# Nanobody Design Against Ribosomal Protein uL30

## The starting interface

The target is uL30, a protein of the large ribosomal subunit, here from an unclassified member of the Chloroflexota. The binder is a nanobody, a single antibody domain that reaches its target mainly through loops called CDRs. Residues are numbered sequentially along each chain as shown.

Target sequence: MSEQNNAAATGDKQIKVTLLKSPIRSRGNHKDTIKSLGLHRINDSHVLPDNPAVRGMVNTVRQWVKVEEV

Starting nanobody: QVQLVESVGGLVQPGDSLRLSCAASGPAFLVKSMAWFRQVPGKEREFVSHIFGKNIALYADSVEGRFTISRDSAKRTVYLQMNTLAPEDTAAYYCAASSLDSVLGYRAEYMDSWGQGTLVTVSS

Structure prediction before any mutation:
């Protein structure tokens, strides 16, 4: 069921971020960013606010994660 | 074990600015990240801002661009600079601390400690 209300929660846009690849070979800033997203193992996922800070982190590690709009 | 002491809030006019601070005491491993939430009577406590990691800041959409979170790690103090205040910003503002150092602290259930709250009132 798609959202049908008047989007009164427009400030609540969210994305689901899922770790798809092992971070064991990632280094430095990528590993830190994956940890900052709260992702530790393959298939860990979190629903997060869709804002510029979260998008920046996700973009940094886009090779390791899947992003789904919620 | 963690005690959080917020600064005094205030009564301000629309368009004014106000800066809140919150100092944490207790074990450092329980204060890995800090956040601000707010609550209007009759409503659920809502997320305002969270600072974690290497000073990564997250904001609710309703305050982004107007509010700025920062912290002084040496003093374990978090600040919330609130600019361009409007009547809808009227609320009790709560400082919170978490042992998690990740983005997840935007959710209240991941906060381990809470301050007592400080009232901010924006009137015409």
């Amino acid at each position: 069921m798609s959202e049908q209300n008047n989007a009164a929660a427009t400030g609540d846009k969210q994305i689901k971020v899922t770790l798809l690849k092992s971070p064991i070979r990632s280094r430095g800033n990528h590993k830190d960013t994956i940890k900052s997203l709260g992702l530790h193992r393959i298939n860990d996922s979190h629903v997060l606010p869709d804002n510029p800070a979260v998008r920046g982190m996700v973009n940094t590690v886009r090779q390791w994660v899947k992003v789904e709009e919620v | 074990q963690v005690q959080l002491v917020e600064s005094v809030g205030g009564l301000v006019q629309p368009g004014d600015s106000l800066r809140l601070s919150c100092a944490a005491s207790g074990p450092a491993f329980l204060v890995k990240s800090m956040a601000w939430f707010r609550q209007v009577p009759g409503k659920e406590r809502e997320f305002v801002s969270h600072i974690f990691g290497k000073n990564i800041a997250l904001y609710a959409d309703s305050v982004e661009g107007r509010f700025t979170i920062s912290r002084d790690s040496a003093k374990r103090t978090v600040y919330l600079q609130m600019n361009t205040l409007a009547p809808e910003d009227t609320a009790a503002y709560y400082c919170a601390a978490s042992s998690l150092d990740s983005v997840l602290g935007y959710r209240a259930e991941y906060m381990d400690s809470w301050g007592q709250g400080t009232l901010v009132t924006v009137s015409s």

All structures and binding effects described here are computed estimates, and only experiments could confirm them.

In the starting model, two loops share the work. In CDR2, F52 lies against target residues S36 and M57, I56 also meets M57, and K54 forms a salt bridge with D32. In CDR3, V103 pairs backbone to backbone with S36 and rests on L37, L48 and M57. S102 touches S36, and L104 covers H46. The side chain of Y106 hydrogen-bonds to the backbone of V47 while its ring lies on L48 and P49. The target thus offers a mostly nonpolar strand, H46 to P49, with charged residues around it.

## CDR2 facing S36 and M57

The first design changes F to L at position 52, in CDR2. It ranks better than the starting design and becomes the incumbent. F52 packed against S36 and M57, whereas L52 only grazes S36, and the K54 salt bridge with D32 disappears. In return, L58 now packs on N51, and D61 contacts D12 and hydrogen-bonds to it through its backbone. The smaller side chain probably helps by letting the neighbors settle differently, since its own contacts shrink.

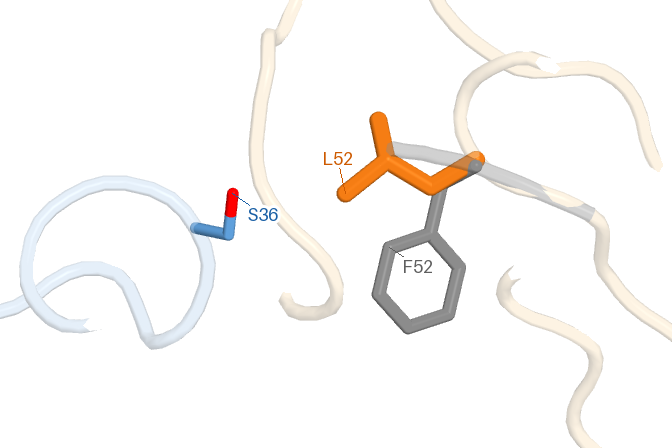
F to L at position 52, with the old side chain in gray, the new one in orange and target residue S36 in blue; the old binder is laid onto the new pose. Here and below, any dashes link polar atoms that lie close in one sampled model; the description keeps to bonds found in a majority of the models.

## CDR2 beside N51 and P52

The next design makes two changes further along CDR2: L to I at position 58 and Y to W at position 59. Predicted affinity is higher, and both changes are carried forward. I58 keeps the contacts L58 had, with P49 and N51. At position 59 the backbone hydrogen bond to N51 also survives, while W59 adds packing on N51 and P52. The larger aromatic surface of tryptophan may account for the gain, but the two changes were made together and their shares cannot be separated.

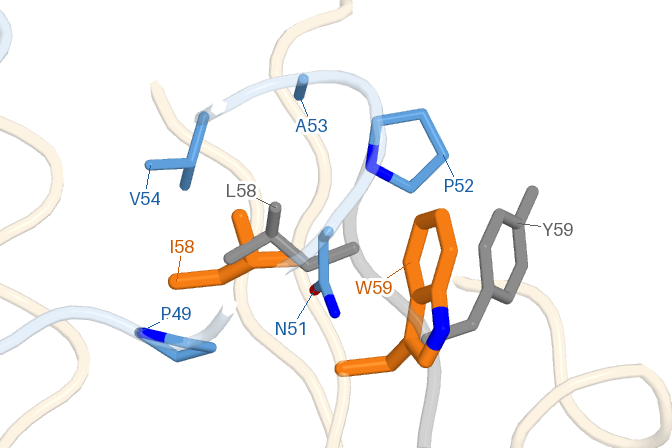
L to I at position 58 and Y to W at position 59, with target residues P49, N51, P52, A53 and V54.

## CDR3 along the H46 to P49 strand

Attention moves to CDR3, with D to Q at position 101 and R to V at position 107. This design ranks far worse, so the incumbent stays. D101 sat lightly against K35 and S36, and the side chain of R107 hydrogen-bonded to the backbone of V47. With both replaced, the model finds no reliable placement for the binder. Glutamine lacks aspartate's negative charge and valine cannot make arginine's hydrogen bond, so either loss might contribute.

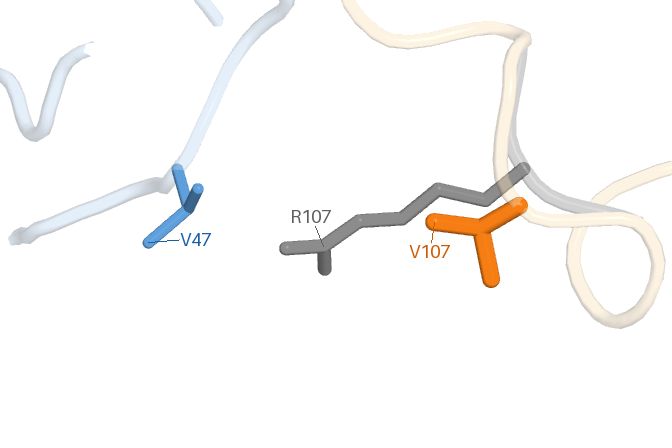
R to V at position 107, with target residue V47; the variant is laid onto the earlier design's pose.

Another design pairs V to L at position 103 with Y to H at position 106. It is expected to be a much weaker binder and is set aside. In the incumbent, V103 pairs with the backbone of S36 and packs on L48 and M57, while Y106 bonds to the backbone of V47 and packs on P49. In the variant the whole pose shifts: L103 pairs with and packs on V67, and H106 lies on Q63. The original site is apparently no longer preferred, though this pair alone cannot show which change is responsible.

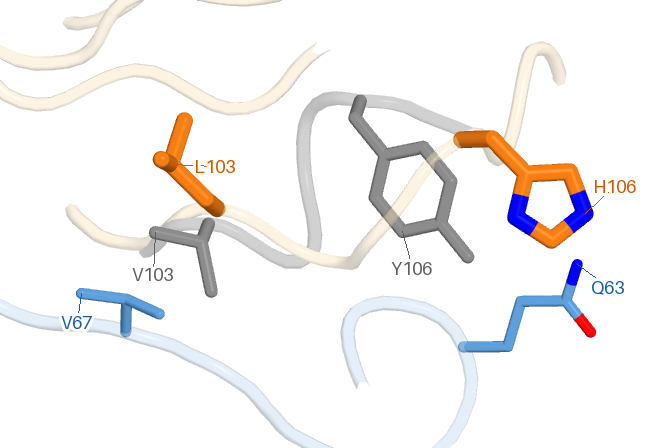
V to L at position 103 and Y to H at position 106, with target residues Q63 and V67; the old binder is laid onto the new pose.

Position 100, near the start of CDR3, changes from L to I. The design ranks worse, and L100 is kept. Neither side chain has a steady contact with the target, so the interface does not explain the drop. An effect on the loop's own shape is possible, but it is not visible in the contacts.

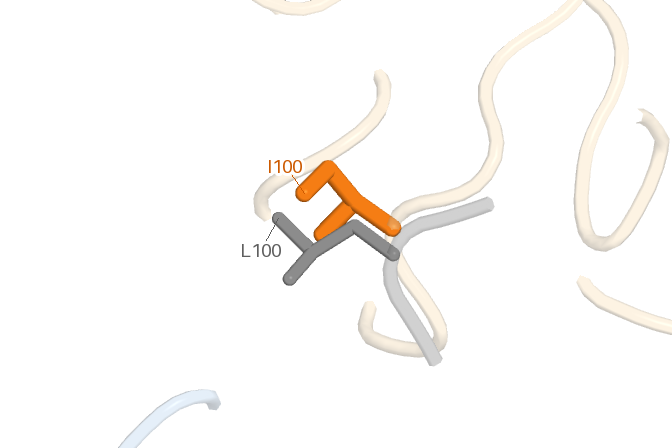
L to I at position 100, where no target residue is close enough to be drawn.

Y to F at position 106 removes a single hydroxyl group. The design ranks about level with the incumbent, which is retained. F106 loses the hydrogen bond to the backbone of V47 but packs on L48 as well as P49. The ring's nonpolar contact may roughly make up for the lost bond.

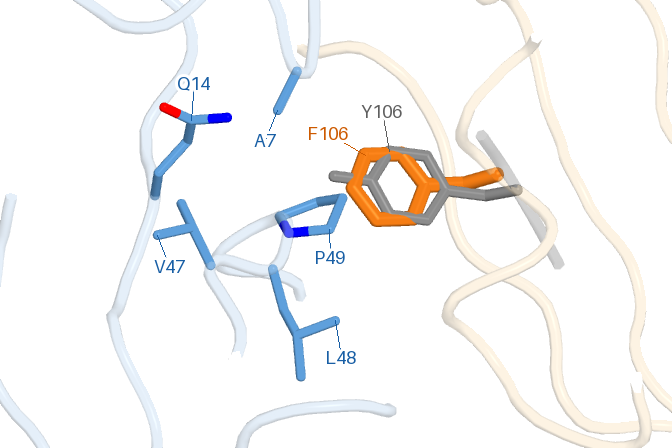
Y to F at position 106, with target residues A7, Q14, V47, L48 and P49.

At position 102, S becomes Y. Predicted affinity is far lower, and the incumbent stands. S102 is a small residue resting on S36; with Y102, the model no longer settles on a dependable pose. Tyrosine's bulk is the likely problem at such a close contact.

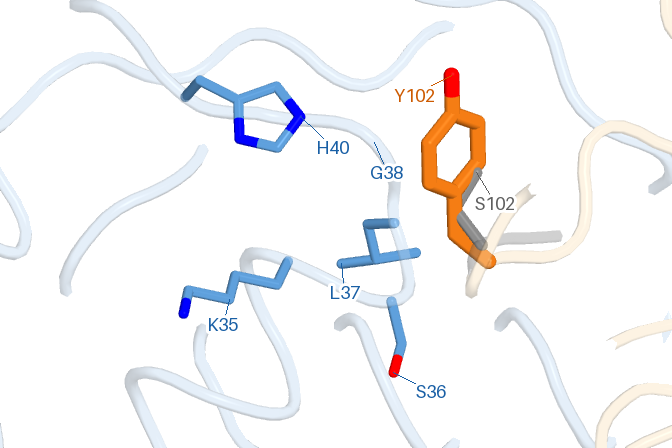
S to Y at position 102, with target residues K35, S36, L37, G38 and H40; the variant is laid onto the earlier design's pose.

## The far end of CDR3

M to I at position 111 lies near the end of CDR3. This design ranks far better and becomes the incumbent. Neither M111 nor I111 steadily touches the target, so the benefit seems to be indirect. Elsewhere, L52 now packs properly on S36, and D101 packs on K35 and forms a salt bridge with it, while V103 gives up its contact with M57. Isoleucine may help the loop hold a favorable shape, though the contacts cannot prove it.

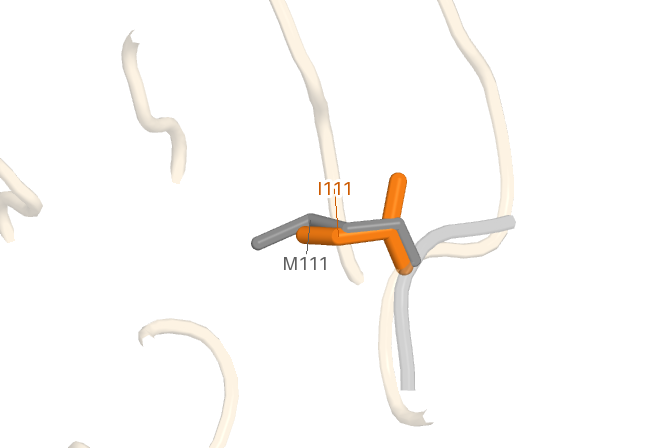
M to I at position 111, where no target residue is close enough to be drawn.

## Y106 and its neighbors

Back at position 106, Y becomes M. The result is expected to be a far weaker binder, and the change is dropped. Y106 had bonded to the backbone of V47 and packed on L48 and P49, but M106 has no trustworthy placement. Methionine is nonpolar but has no ring, and since phenylalanine held level here, the ring seems to matter more than the hydroxyl.

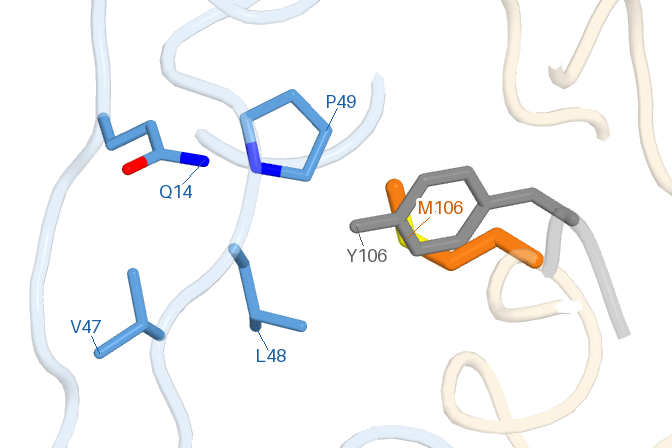
Y to M at position 106, with target residues Q14, V47, L48 and P49.

In CDR2, L becomes Y at position 52. This design ranks far worse, and L52 remains. L52 packs on S36, but with Y52 the predicted pose is no longer reliable. Phenylalanine also ranked below leucine here, which suggests that a large aromatic side chain suits this spot poorly.

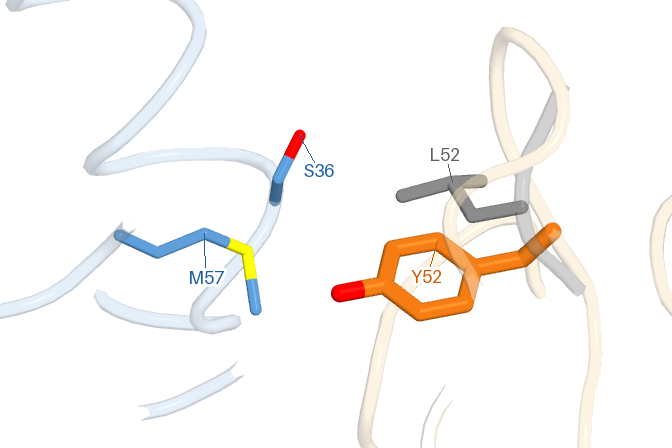
L to Y at position 52, with target residues S36 and M57.

Position 106 is changed again, from Y to W. Predicted affinity falls by a large margin, and Y106 stays. Locally W106 looks sound: it keeps the hydrogen bond to the backbone of V47 and packs on V47, L48 and P49. The losses lie elsewhere, where I56 leaves M57 and D61 loses its salt bridge with K13. The bigger side chain may push the rest of the binder out of its best position.

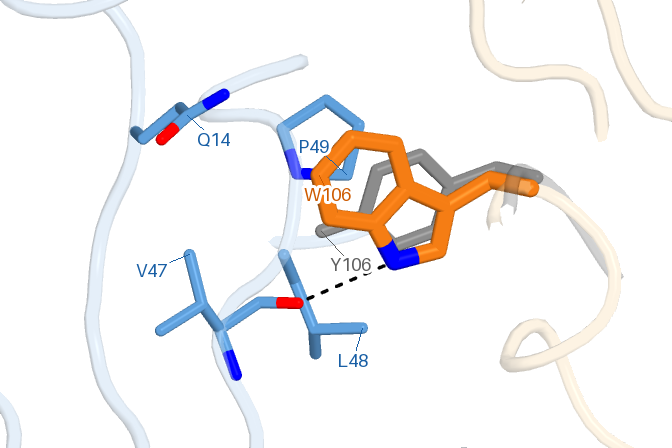
Y to W at position 106, with target residues Q14, V47, L48 and P49.

## L104 over G38 and H46

Two loops change together in the next design: W to T at position 59 and L to H at position 104. It ranks far worse, and neither change is kept. W59 had bonded through its backbone to N51 and packed on N51 and P52, while L104 covered G38 and H46. Neither new residue is confidently placed. Threonine gives up a broad aromatic surface and histidine is more polar than leucine, so both could plausibly hurt.

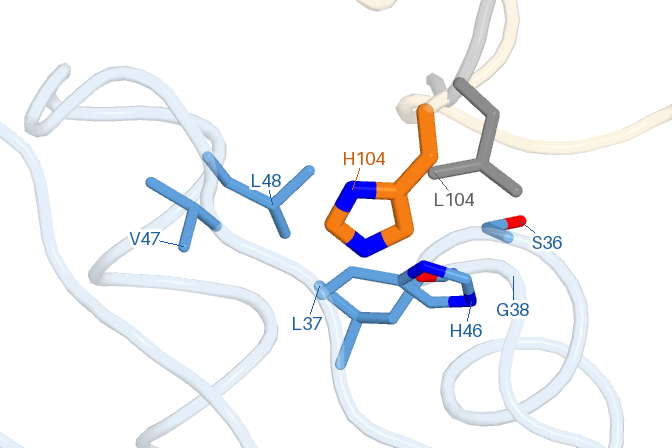
L to H at position 104, with target residues S36, L37, G38, H46, V47 and L48; the variant is laid onto the earlier design's pose.

L to I at position 104 tests that site alone. Predicted affinity is again far lower, and L104 is retained. The contacts with G38 and H46 can no longer be modelled with confidence. Isoleucine is as nonpolar as leucine and of similar size, so the shape of the side chain is the likely issue.

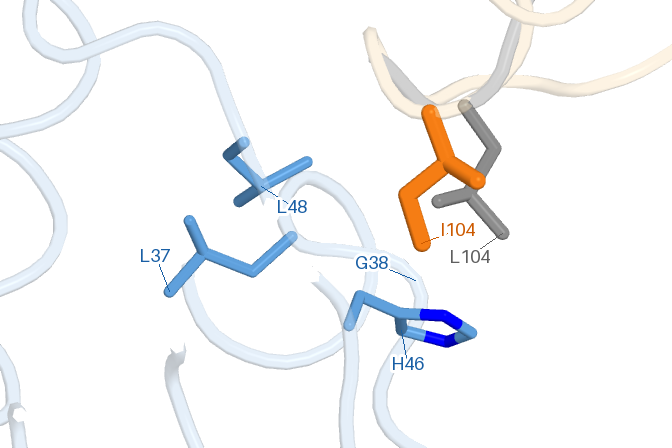
L to I at position 104, with target residues L37, G38, H46 and L48; the variant is laid onto the earlier design's pose.

## The strand and its charged surroundings

Y to I at position 106 offers a branched, nonpolar side chain. The design ranks worse, and the incumbent holds. I106 still packs on L48 and P49 but cannot bond to the backbone of V47. I58 gains a contact with V54, yet D61 loses its salt bridge with K13, and D101 loses both its packing and its salt bridge with K35. Without a ring, isoleucine probably covers the strand less fully.

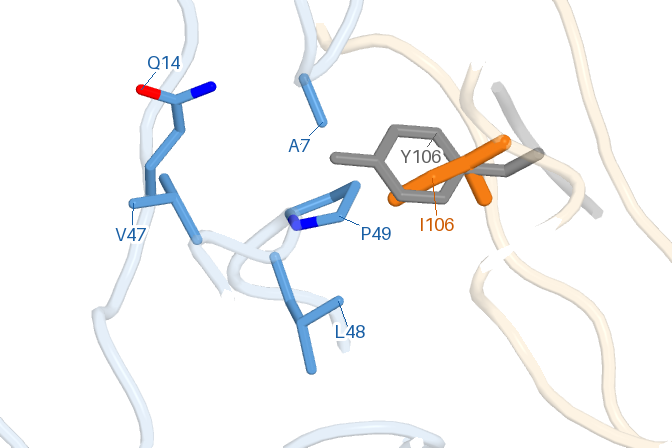
Y to I at position 106, with target residues A7, Q14, V47, L48 and P49.

Two changes that preserve charge follow: D to E at position 101 and R to K at position 107. The pair is expected to bind less strongly, and the incumbent is unchanged. D101 had packed on K35 and formed a salt bridge with it; E101 only grazes K35 and S36. R107 lightly touched E3 and N6, while K107 lightly touches H46 and V47. S102 gains a side-chain hydrogen bond to the backbone of S36, but D61 loses its salt bridge with K13. Glutamate's extra length may spoil the fit to K35, though the lysine could also contribute.

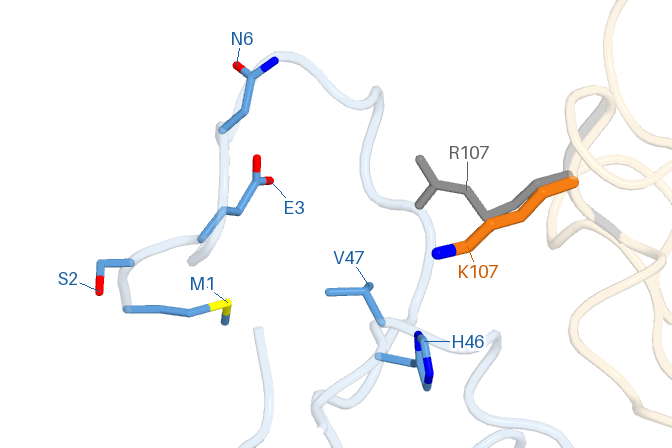
R to K at position 107, with target residues M1, S2, E3, N6, H46 and V47.

Finally, Y to H at position 106 is tried on its own. It ranks far worse, and Y106 stays in place. H106 packs only on P49, losing L48 and the hydrogen bond to the backbone of V47, and D61 again loses its salt bridge with K13. Histidine's smaller, more polar ring is probably a poor match for this nonpolar strand.

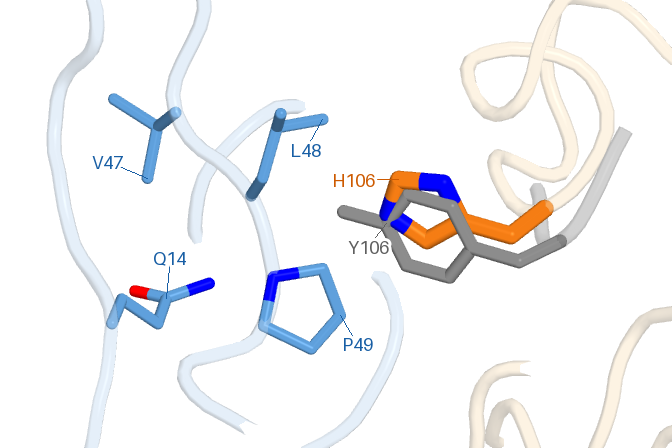
Y to H at position 106, with target residues Q14, V47, L48 and P49.

## The complete interface

The best design is the one that gained I111. It carries four changes from the start, F52L, L58I, Y59W and M111I, and ranks far better than the starting design.

Final nanobody: QVQLVESVGGLVQPGDSLRLSCAASGPAFLVKSMAWFRQVPGKEREFVSHILGKNIAIWADSVEGRFTISRDSAKRTVYLQMNTLAPEDTAAYYCAASSLDSVLGYRAEYIDSWGQGTLVTVSS

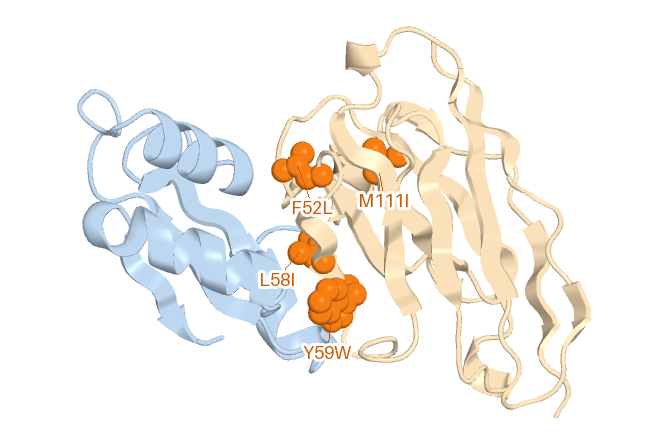
The whole final complex, with the target in pale blue, the binder in pale orange and the side chains that differ from the start as orange spheres.

## What this target wants from a binder

The predictions favor a nonpolar CDR3 center laid along H46 to P49. Position 106 wants a tyrosine or phenylalanine ring; methionine, isoleucine, histidine and tryptophan all rank lower. Position 104 wants leucine over G38 and H46, and even isoleucine is predicted to cost a great deal. At position 102, a small serine suits the close contact with S36, and tyrosine appears too large.

In CDR2, position 52 favors leucine over either phenylalanine or tyrosine. Tryptophan at 59 and isoleucine at 58 look favorable beside P49, N51 and P52, but they were only tested together.

Around this center, the target's lysines favor acidic partners: D101 for K35, and D61 and E64 for K13. Aspartate at 101 seems preferable to glutamine or glutamate, with some doubt, because position 107 changed each time as well. V103 is similarly uncertain, since its only replacement came with a harmful change at 106.

Residues that never touch the target also deserve care. Isoleucine is strongly favored at 111 but disfavored at 100, and the contacts explain neither result. The predictions advise against adding bulk where the fit is close, putting polar groups on the nonpolar strand, or assuming that similar side chains are interchangeable.